# Mutations in a nanobody directed at the KH-like domain of Der

The starting design is a nanobody (VHH) that cannot be placed with confidence on its target, the KH-like domain of the GTPase Der from Marinobacter nauticus. All structures and outcomes described here are computed, and none is an experimental measurement.

Target sequence: SKWPTNRLTAILQDAVAQHQPPMVHGRRIKLRYAHQGGSNPPVVVVHGNQVDSLPGAYKRYLENTFRKVLKVVGAPIRFEFKSGE

Starting design: QVQLVESGGGLVQPGGSLRLSCAASGFTISDNMMSWVRQAPGEGFEWVSSIFIAGATLDGDSAKGRFTTSRDDAKNTLYLQMSNLQPEDTGVYYCATSKYRFDKPIAESWGQGTQVTVSS

The predicted pose of the binder on its target:
């Protein structure tokens, strides 16, 4: 369970293109990149602006997309969403 | 080497159907957004449809209701099922890797194309 940053970021960008995050306070939430933050269990870390404001349903959409593409449905995987940079 | 090879084109009468295939080598097709693009004689390129990494499709106006894009991950192959073909669908059909930019899919790596001719 070792996923390169460019692969995780491609999955993120594809998910956003399919279904864009909402605007919050007149600004579009931008999701910039994703990387693996740990293993056992693996952690996918998503970086962007205003990610604390993402609706839970959108976070679940992203998580389900990663689980589907990485073929880890039913396996433990954690997600972290970090604002800034 | 990354390679995309389209096949399945041919001559068909109006109202007919064709299934195009695109065999990919040198990369995993399901790690990329994939697109079909076409070029009619003397015209520019027209985006036909795309399939996202997670499997959902996005269709251009010309494809909506008539063409279905799919992929077989085990065979590393992209498909375009075309139905109710009309003379306006005549052209060279290309398979491409793509990225979503400027609110539309933009093709990056292309195959050599397969000719589709719709004529009575």
């Amino acid at each position: 369970s070792k996923w390169p940053t460019n692969r995780l970021t491609a999955i993120l960008q594809d998910a956003v293109a399919q279904h864009q995050p909402p605007m919050v306070h007149g600004r579009r939430i931008k999701l910039r990149y994703a990387h693996q933050g740990g293993s056992n269990p693996p952690v996918v870390v998503v970086h962007g602006n205003q990610v604390d404001s993402l609706p839970g349903a959108y976070k679940r959409y992203l998580e389900n997309t990663f689980r589907k593409v990485l073929k880890v449905v039913g396996a433990p995987i954690r997600f972290e969403f970090k604002s800034g940079e | 080497q990354v390679q995309l090879v389209e096949s399945g084109g041919g001559l068909v009468q109006p109202g007919g159907s064709l299934r195009l295939s695109c065999a990919a080598s040198g990369f995993t097709i399901s790690d990329n957004m994939m697109s079909w693009v076409r070029q009619a004689p003397g015209e520019g390129f027209e985006w036909v449809s795309s399939i996202f990494i997670a499997g959902a499709t996005l269709d251009g106006d010309s494809a909506k209701g008539r063409f279905t894009t799919s992929r077989d991950d085990a065979k590393n192959t992209l498909y375009l099922q075309m139905s109710n073909l009309q003379p306006e669908d005549t052209g060279v059909y290309y398979c491409a890797t793509s990225k979503y930019r400027f609110d539309k899919p933009i093709a990056e790596s292309w195959g050599q194309g397969t000719q589709v001719t719709v004529s009575s």

Residues are numbered sequentially along each chain, without an antibody numbering scheme. Each round mutates the reference, meaning the best design so far. Mutations are always in the binder.

## Round 1: F52K/A56Y

F52K/A56Y is predicted to weaken binding to the target. It puts a positive charge and a larger side chain into CDR2, but neither design has a reliable pose, so contacts cannot explain the decline. The starting design remains the reference.

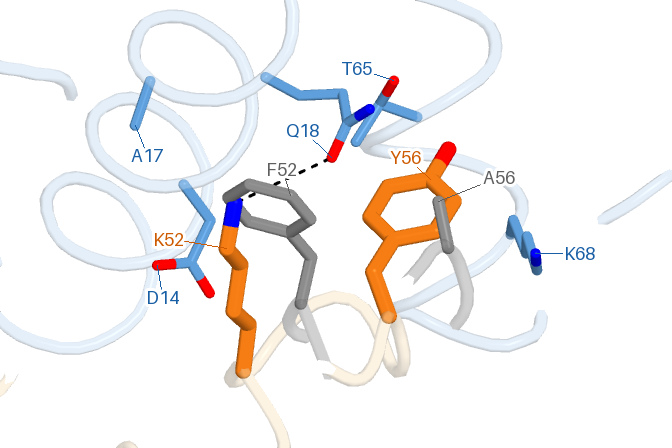
F52K/A56Y with target D14, A17, Q18, T65 and K68; in close-ups, old side chains are gray, new ones orange and target residues blue. In every panel, a dashed line is a polar contact in that particular model; only those that persist from model to model count as bonds in the text.

## Round 2: I53R/Y100I

Compared with the reference, I53R/Y100I is predicted to be worse. CDR2 exchanges a hydrophobic residue for a charged one, and CDR3 loses an aromatic ring. Placement stays uncertain, leaving no contacts to interpret, and both mutations are dropped.

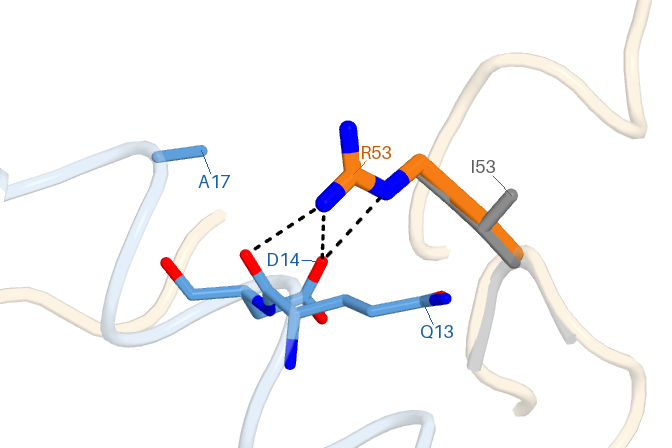
I53R with target Q13, D14 and A17, the old binder laid onto the new pose.

## Round 3: F52W/Y100R

The modelled interaction of the F52W/Y100R variant loses strength against the reference. A larger ring in CDR2 and a charge in CDR3 still give no dependable pose, so the cause is unresolved. Neither is kept.

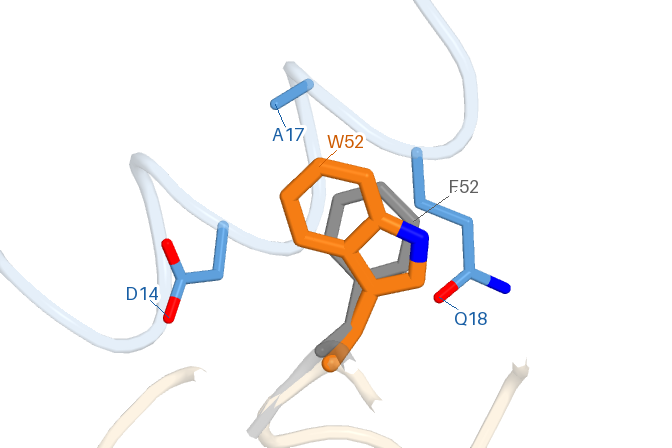
F52W with target D14, A17 and Q18.

## Round 4: D31W

Introducing D31W into the binder raises its predicted affinity. The nanobody now adopts a definite pose, with W31 in CDR1 lying against R7 on a target helix. A broad indole ring suits both the aliphatic stem and the charged tip of arginine, which may help anchor the binder. This variant becomes the reference.

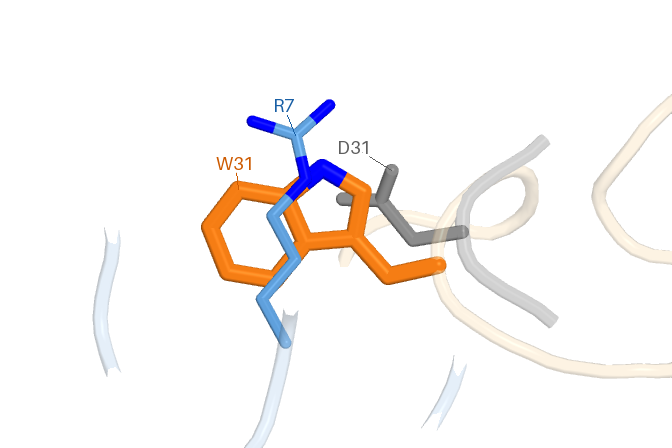
D31W with target R7.

## Round 5: A54P/Y100H

Judged against the reference, the A54P/Y100H variant's predicted hold is far looser. In the reference, the backbone of A54 in CDR2 hydrogen-bonds to target D14 and K68, while Y100 in CDR3 rests on target A17. The variant has no reliable placement. Proline lacks an amide hydrogen and restricts the backbone, which could disrupt those bonds, though histidine may also contribute. The pair is rejected.

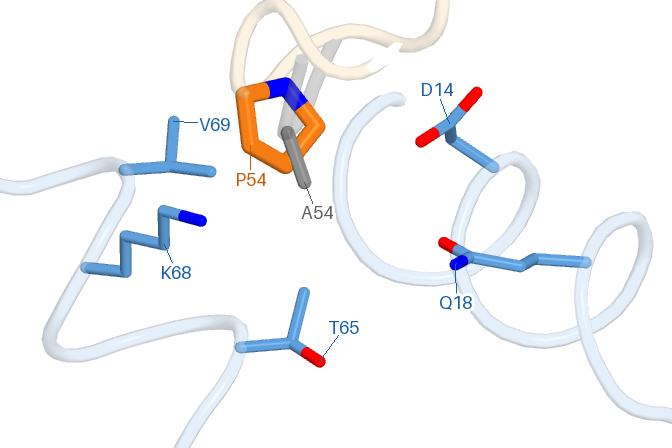
A54P with target D14, Q18, T65, K68 and V69.

## Round 6: F52N

Against the target, F52N is predicted to make a much worse binder. F52 in CDR2 covers the helical target residues D14, A17 and Q18, and with asparagine the pose becomes uncertain. A small polar side chain probably cannot replace that nonpolar cover. F52 stays.

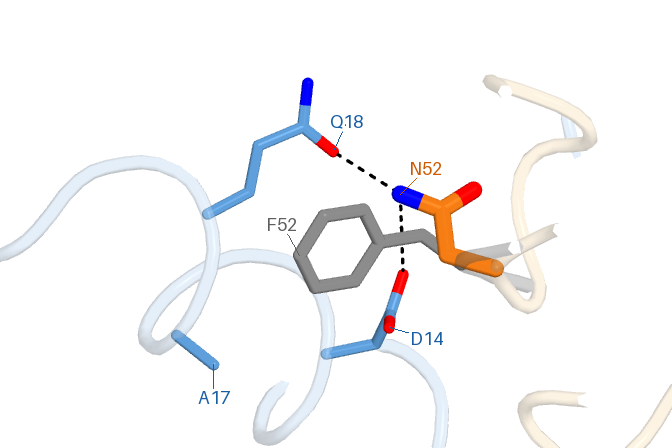
F52N with target D14, A17 and Q18.

## Round 7: M33L/I53V

M33L/I53V greatly weakens predicted binding. M33 in CDR1 only grazes target D14, whereas I53 nestles among target A10, I11, D14 and V69 and hydrogen-bonds to D14 through its backbone. The variant cannot be placed reliably. Valine may underfill this largely hydrophobic site, but its effect cannot be separated from that of M33L. Both are discarded.

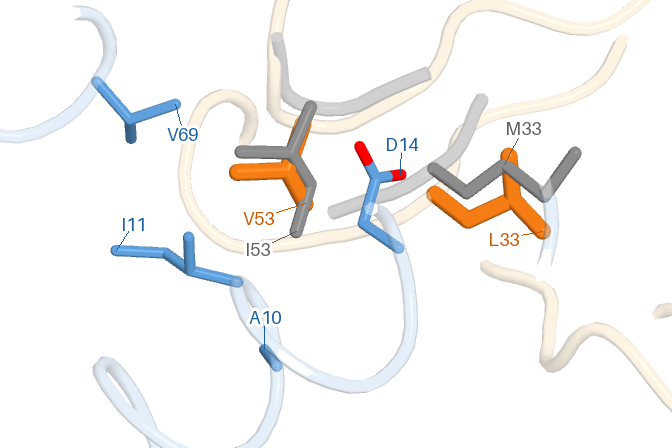
I53V/M33L with target A10, I11, D14 and V69.

## Round 8: M33S/Y100W

Relative to the reference, M33S/Y100W is predicted to be better. S33 hydrogen-bonds to target D14, which methionine only brushed. W100 keeps the tyrosine's contact with target A17 and also bonds to D14, while binder A54 loses its backbone bond to that residue. Hydroxyl and indole donors both suit a carboxylate, so either could account for the gain. Both are carried forward.

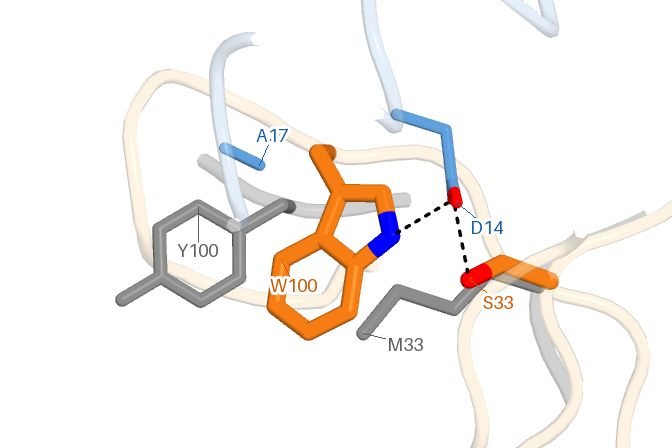
Y100W/M33S with target D14 and A17.

## Round 9: I53V/K99Q

The computed interaction of the I53V/K99Q variant loses much strength against the reference, and its pose is no longer trustworthy. K99 in CDR3 has no persistent target contact, whereas I53 sits against A10, I11, D14 and V69. Valine's second setback points toward position 53, although it again has a partner mutation. The reference stands.

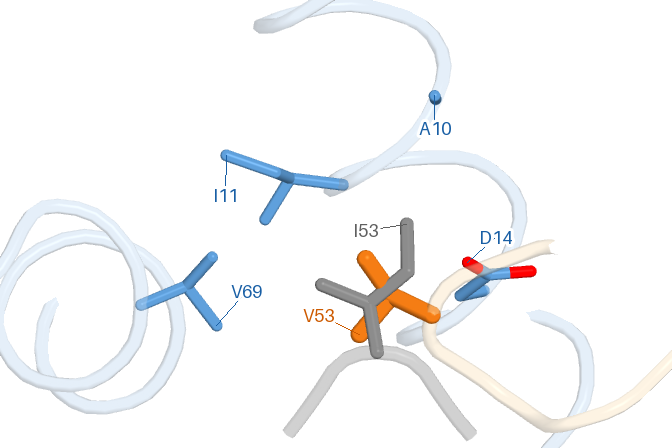
I53V with target A10, I11, D14 and V69.

## Round 10: F52L/A54M

Introducing F52L/A54M raises predicted affinity. L52 retains the ring's contacts with target D14 and Q18 but gives up A17, and the longer M54 reaches target D14 and T65. Binder A56 now meets Q18 and binder L58 meets A17, while S33 and W100 lose their hydrogen bonds to D14. Broader packing across CDR2 appears to outweigh those bonds. The double mutant becomes the reference.

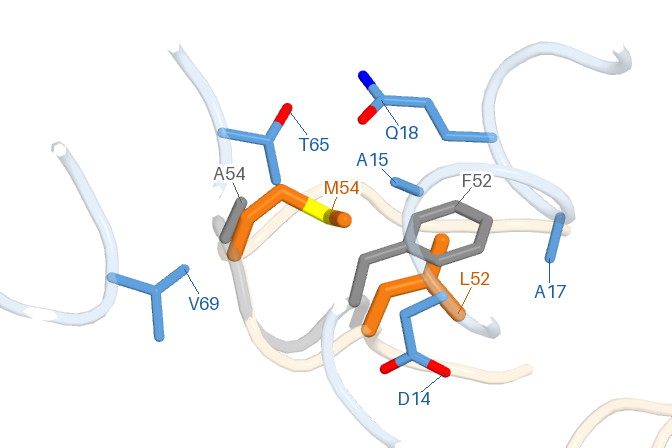
A54M/F52L with target D14, A15, A17, Q18, T65 and V69.

## Round 11: I53M/A56N

The I53M/A56N variant's modelled hold is far looser than that of the reference. Yet M53 touches the same target residues as isoleucine and keeps the backbone bond to D14, and N56 adds a hydrogen bond to its existing partner, target Q18. Binder M54 shifts its packing from D14 to K68. These contacts do not readily explain so large a loss. Neither mutation is kept.

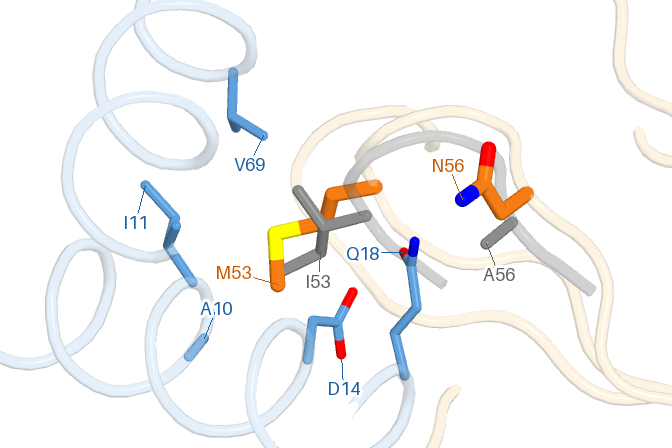
I53M/A56N with target A10, I11, D14, Q18 and V69.

## Round 12: K99R/A107F

K99R/A107F makes for a better binder in the prediction. Both positions lie in CDR3: arginine skims target Q13 just as lysine does, and neither residue at 107 engages the target consistently. The only new contact is between binder M54 and target A15, so the benefit may be indirect, perhaps through loop shape. Both mutations join the reference.

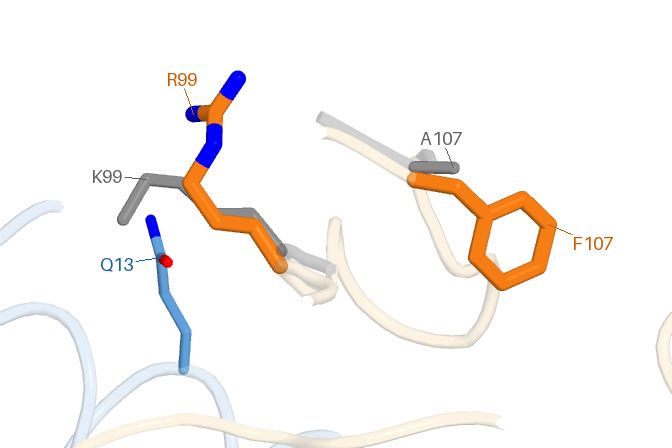
K99R/A107F with target Q13.

## Round 13: L52I

L52I is predicted to weaken binding sharply. Isoleucine contacts target D14 and Q18 as leucine does, but nearby M54 gains contact with target V69 and loses the backbone hydrogen bond to K68 that it makes in the reference. Because the two side chains are isomers, shape is the likely cause: branching next to the backbone may displace CDR2. L52 is retained.

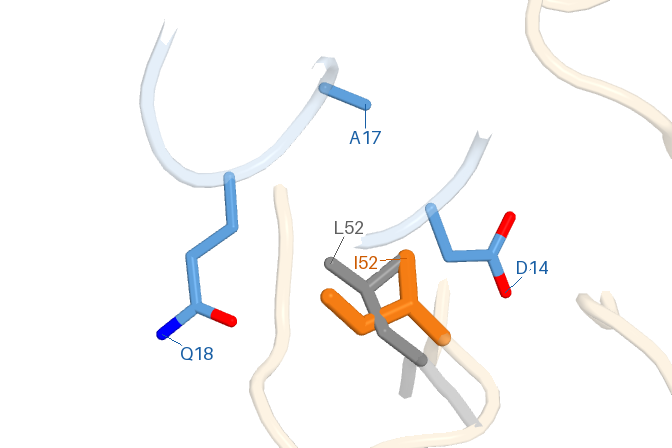
L52I with target D14, A17 and Q18.

## Round 14: W31D/M54L

Set beside the reference, W31D/M54L is predicted to be far worse. The restored aspartate makes no lasting contact with target R7, despite their opposite charges. L54 lies against target T65, K68 and V69, without methionine's reach to D14 and A15 or its backbone bond to K68. Binder I53 loses A10, while W100 gains Q13. Round 4 suggests that removing tryptophan explains part of the decline. Both mutations are dropped.

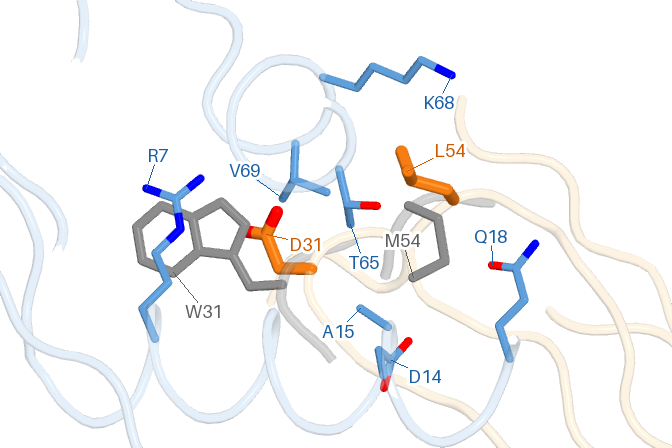
M54L/W31D with target R7, D14, A15, Q18, T65, K68 and V69.

## Round 15: S33A/L58R

The predicted interaction of the S33A/L58R variant is much weaker than that of the reference. Alanine loses serine's light touch on target D14. In CDR2, R58 only brushes target A17 and Q18, and its charge seems a poor substitute for leucine against the methyl group of A17. Binder M54 also slides from D14 and A15 toward K68 and V69, losing its backbone bond. The pair is rejected.

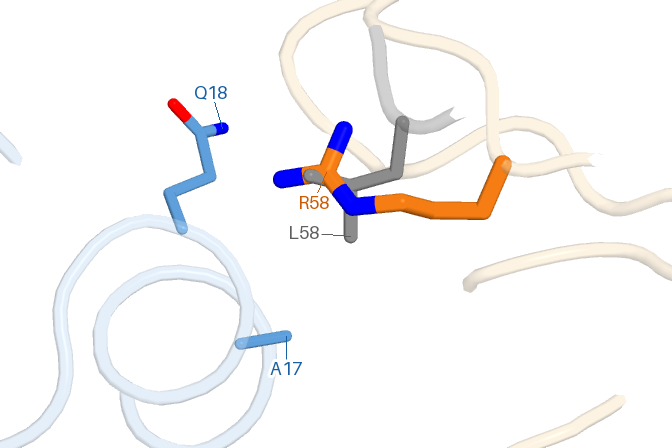
L58R with target A17 and Q18.

## Round 16: S33H/I53L

Introducing S33H/I53L greatly lowers predicted affinity and leaves the pose undetermined. Histidine may crowd target D14, which serine just reaches, or leucine may fit the A10, I11 and V69 site less well than isoleucine. The two possibilities cannot be distinguished, and the reference is unchanged.

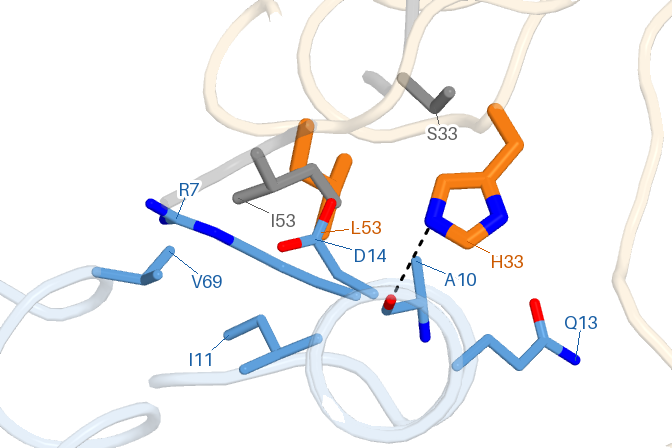
I53L/S33H with target R7, A10, I11, Q13, D14 and V69.

## Round 17: R101K/F102M

The R101K/F102M variant's predicted hold is neither appreciably firmer nor looser than that of the reference. In CDR3, neither residue at 101 contacts the target steadily. M102 keeps the phenylalanine's contacts with target loop residues Q20 and R28 but loses helical V16, suggesting that this patch tolerates another large nonpolar side chain. The mutations are not adopted.

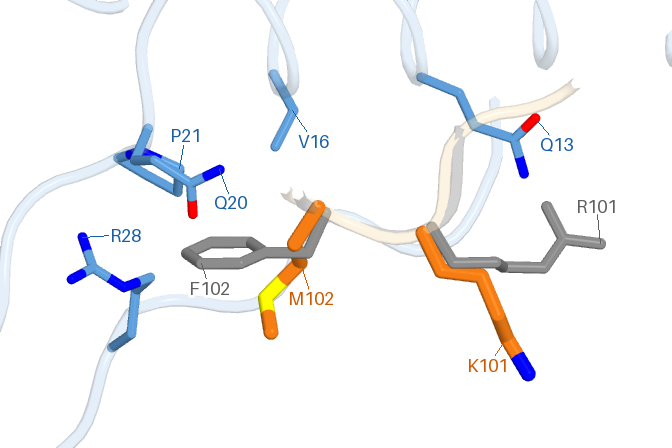
F102M/R101K with target Q13, V16, Q20, P21 and R28.

## Round 18: S33T/R99K

Against the target, S33T/R99K is expected to make a worse binder. T33 forms a hydrogen bond to target D14, while K99 loses arginine's marginal contact with target Q13. The added bond is evidently not enough, and the contacts do not show which mutation carries the cost. Neither is kept.

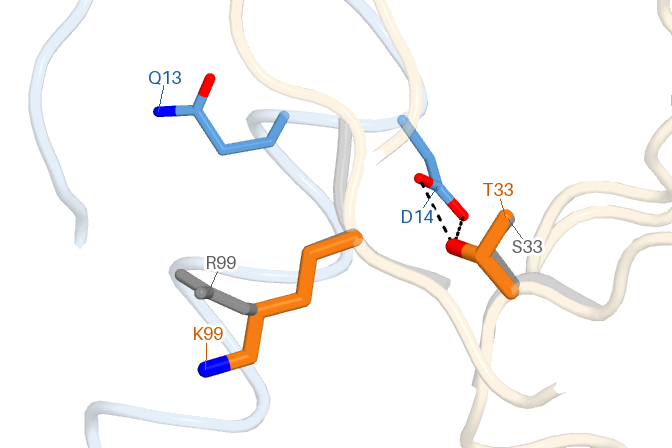
S33T/R99K with target Q13 and D14.

## Round 19: S33Y/R99S

S33Y/R99S weakens predicted binding severely. The original residues only skim target D14 and Q13, respectively, yet the variant has no credible pose. Tyrosine may be too bulky beside D14, or shortening residue 99 may unsettle CDR3. Both mutations are discarded.

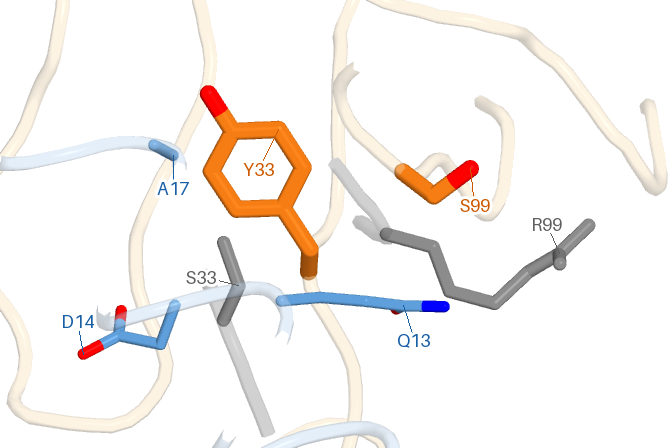
S33Y/R99S with target Q13, D14 and A17.

## The resulting design

The best design is the round 12 variant, which carries D31W/M33S/F52L/A54M/K99R/Y100W/A107F. It has a confidently modelled interface and is predicted to bind far better than the starting design.

Final design: QVQLVESGGGLVQPGGSLRLSCAASGFTISWNSMSWVRQAPGEGFEWVSSILIMGATLDGDSAKGRFTTSRDDAKNTLYLQMSNLQPEDTGVYYCATSRWRFDKPIFESWGQGTQVTVSS

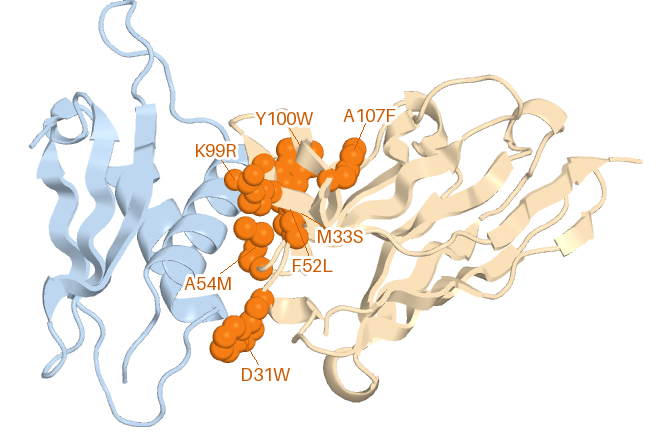
The whole final complex, with the target pale blue, the binder pale orange and side chains that differ from the start as orange spheres.

## What the target wants from a binder

The predictions favor nonpolar packing over a mostly helical surface around target D14, with CDR2 at the center. Binder I53 fills the site formed by A10, I11, D14 and V69, and M54 spans D14, A15 and T65; their backbones hydrogen-bond to D14 and K68, respectively. Leucine at 52 covers D14 and Q18, a small alanine at 56 meets Q18, and leucine at 58 lies against A17.

Large hydrophobic side chains are favored on the flanks: tryptophan at 31 against target R7, tryptophan at 100 against A17, and phenylalanine at 102 against V16, Q20 and R28, where methionine appears tolerable. Serine at 33, arginine at 99 and phenylalanine at 107 belong to favorable pairs but make little direct contact.

The clearest substitutions to avoid are asparagine or isoleucine at 52 and a return to aspartate at 31, since single mutations isolate those comparisons. Paired mutations also argue against replacing I53, placing proline or leucine at 54, putting arginine at 58, or enlarging S33. Extra hydrogen bonds alone do not secure better predicted binding; the models favor side chains that fit closely while preserving the backbone contacts of CDR2.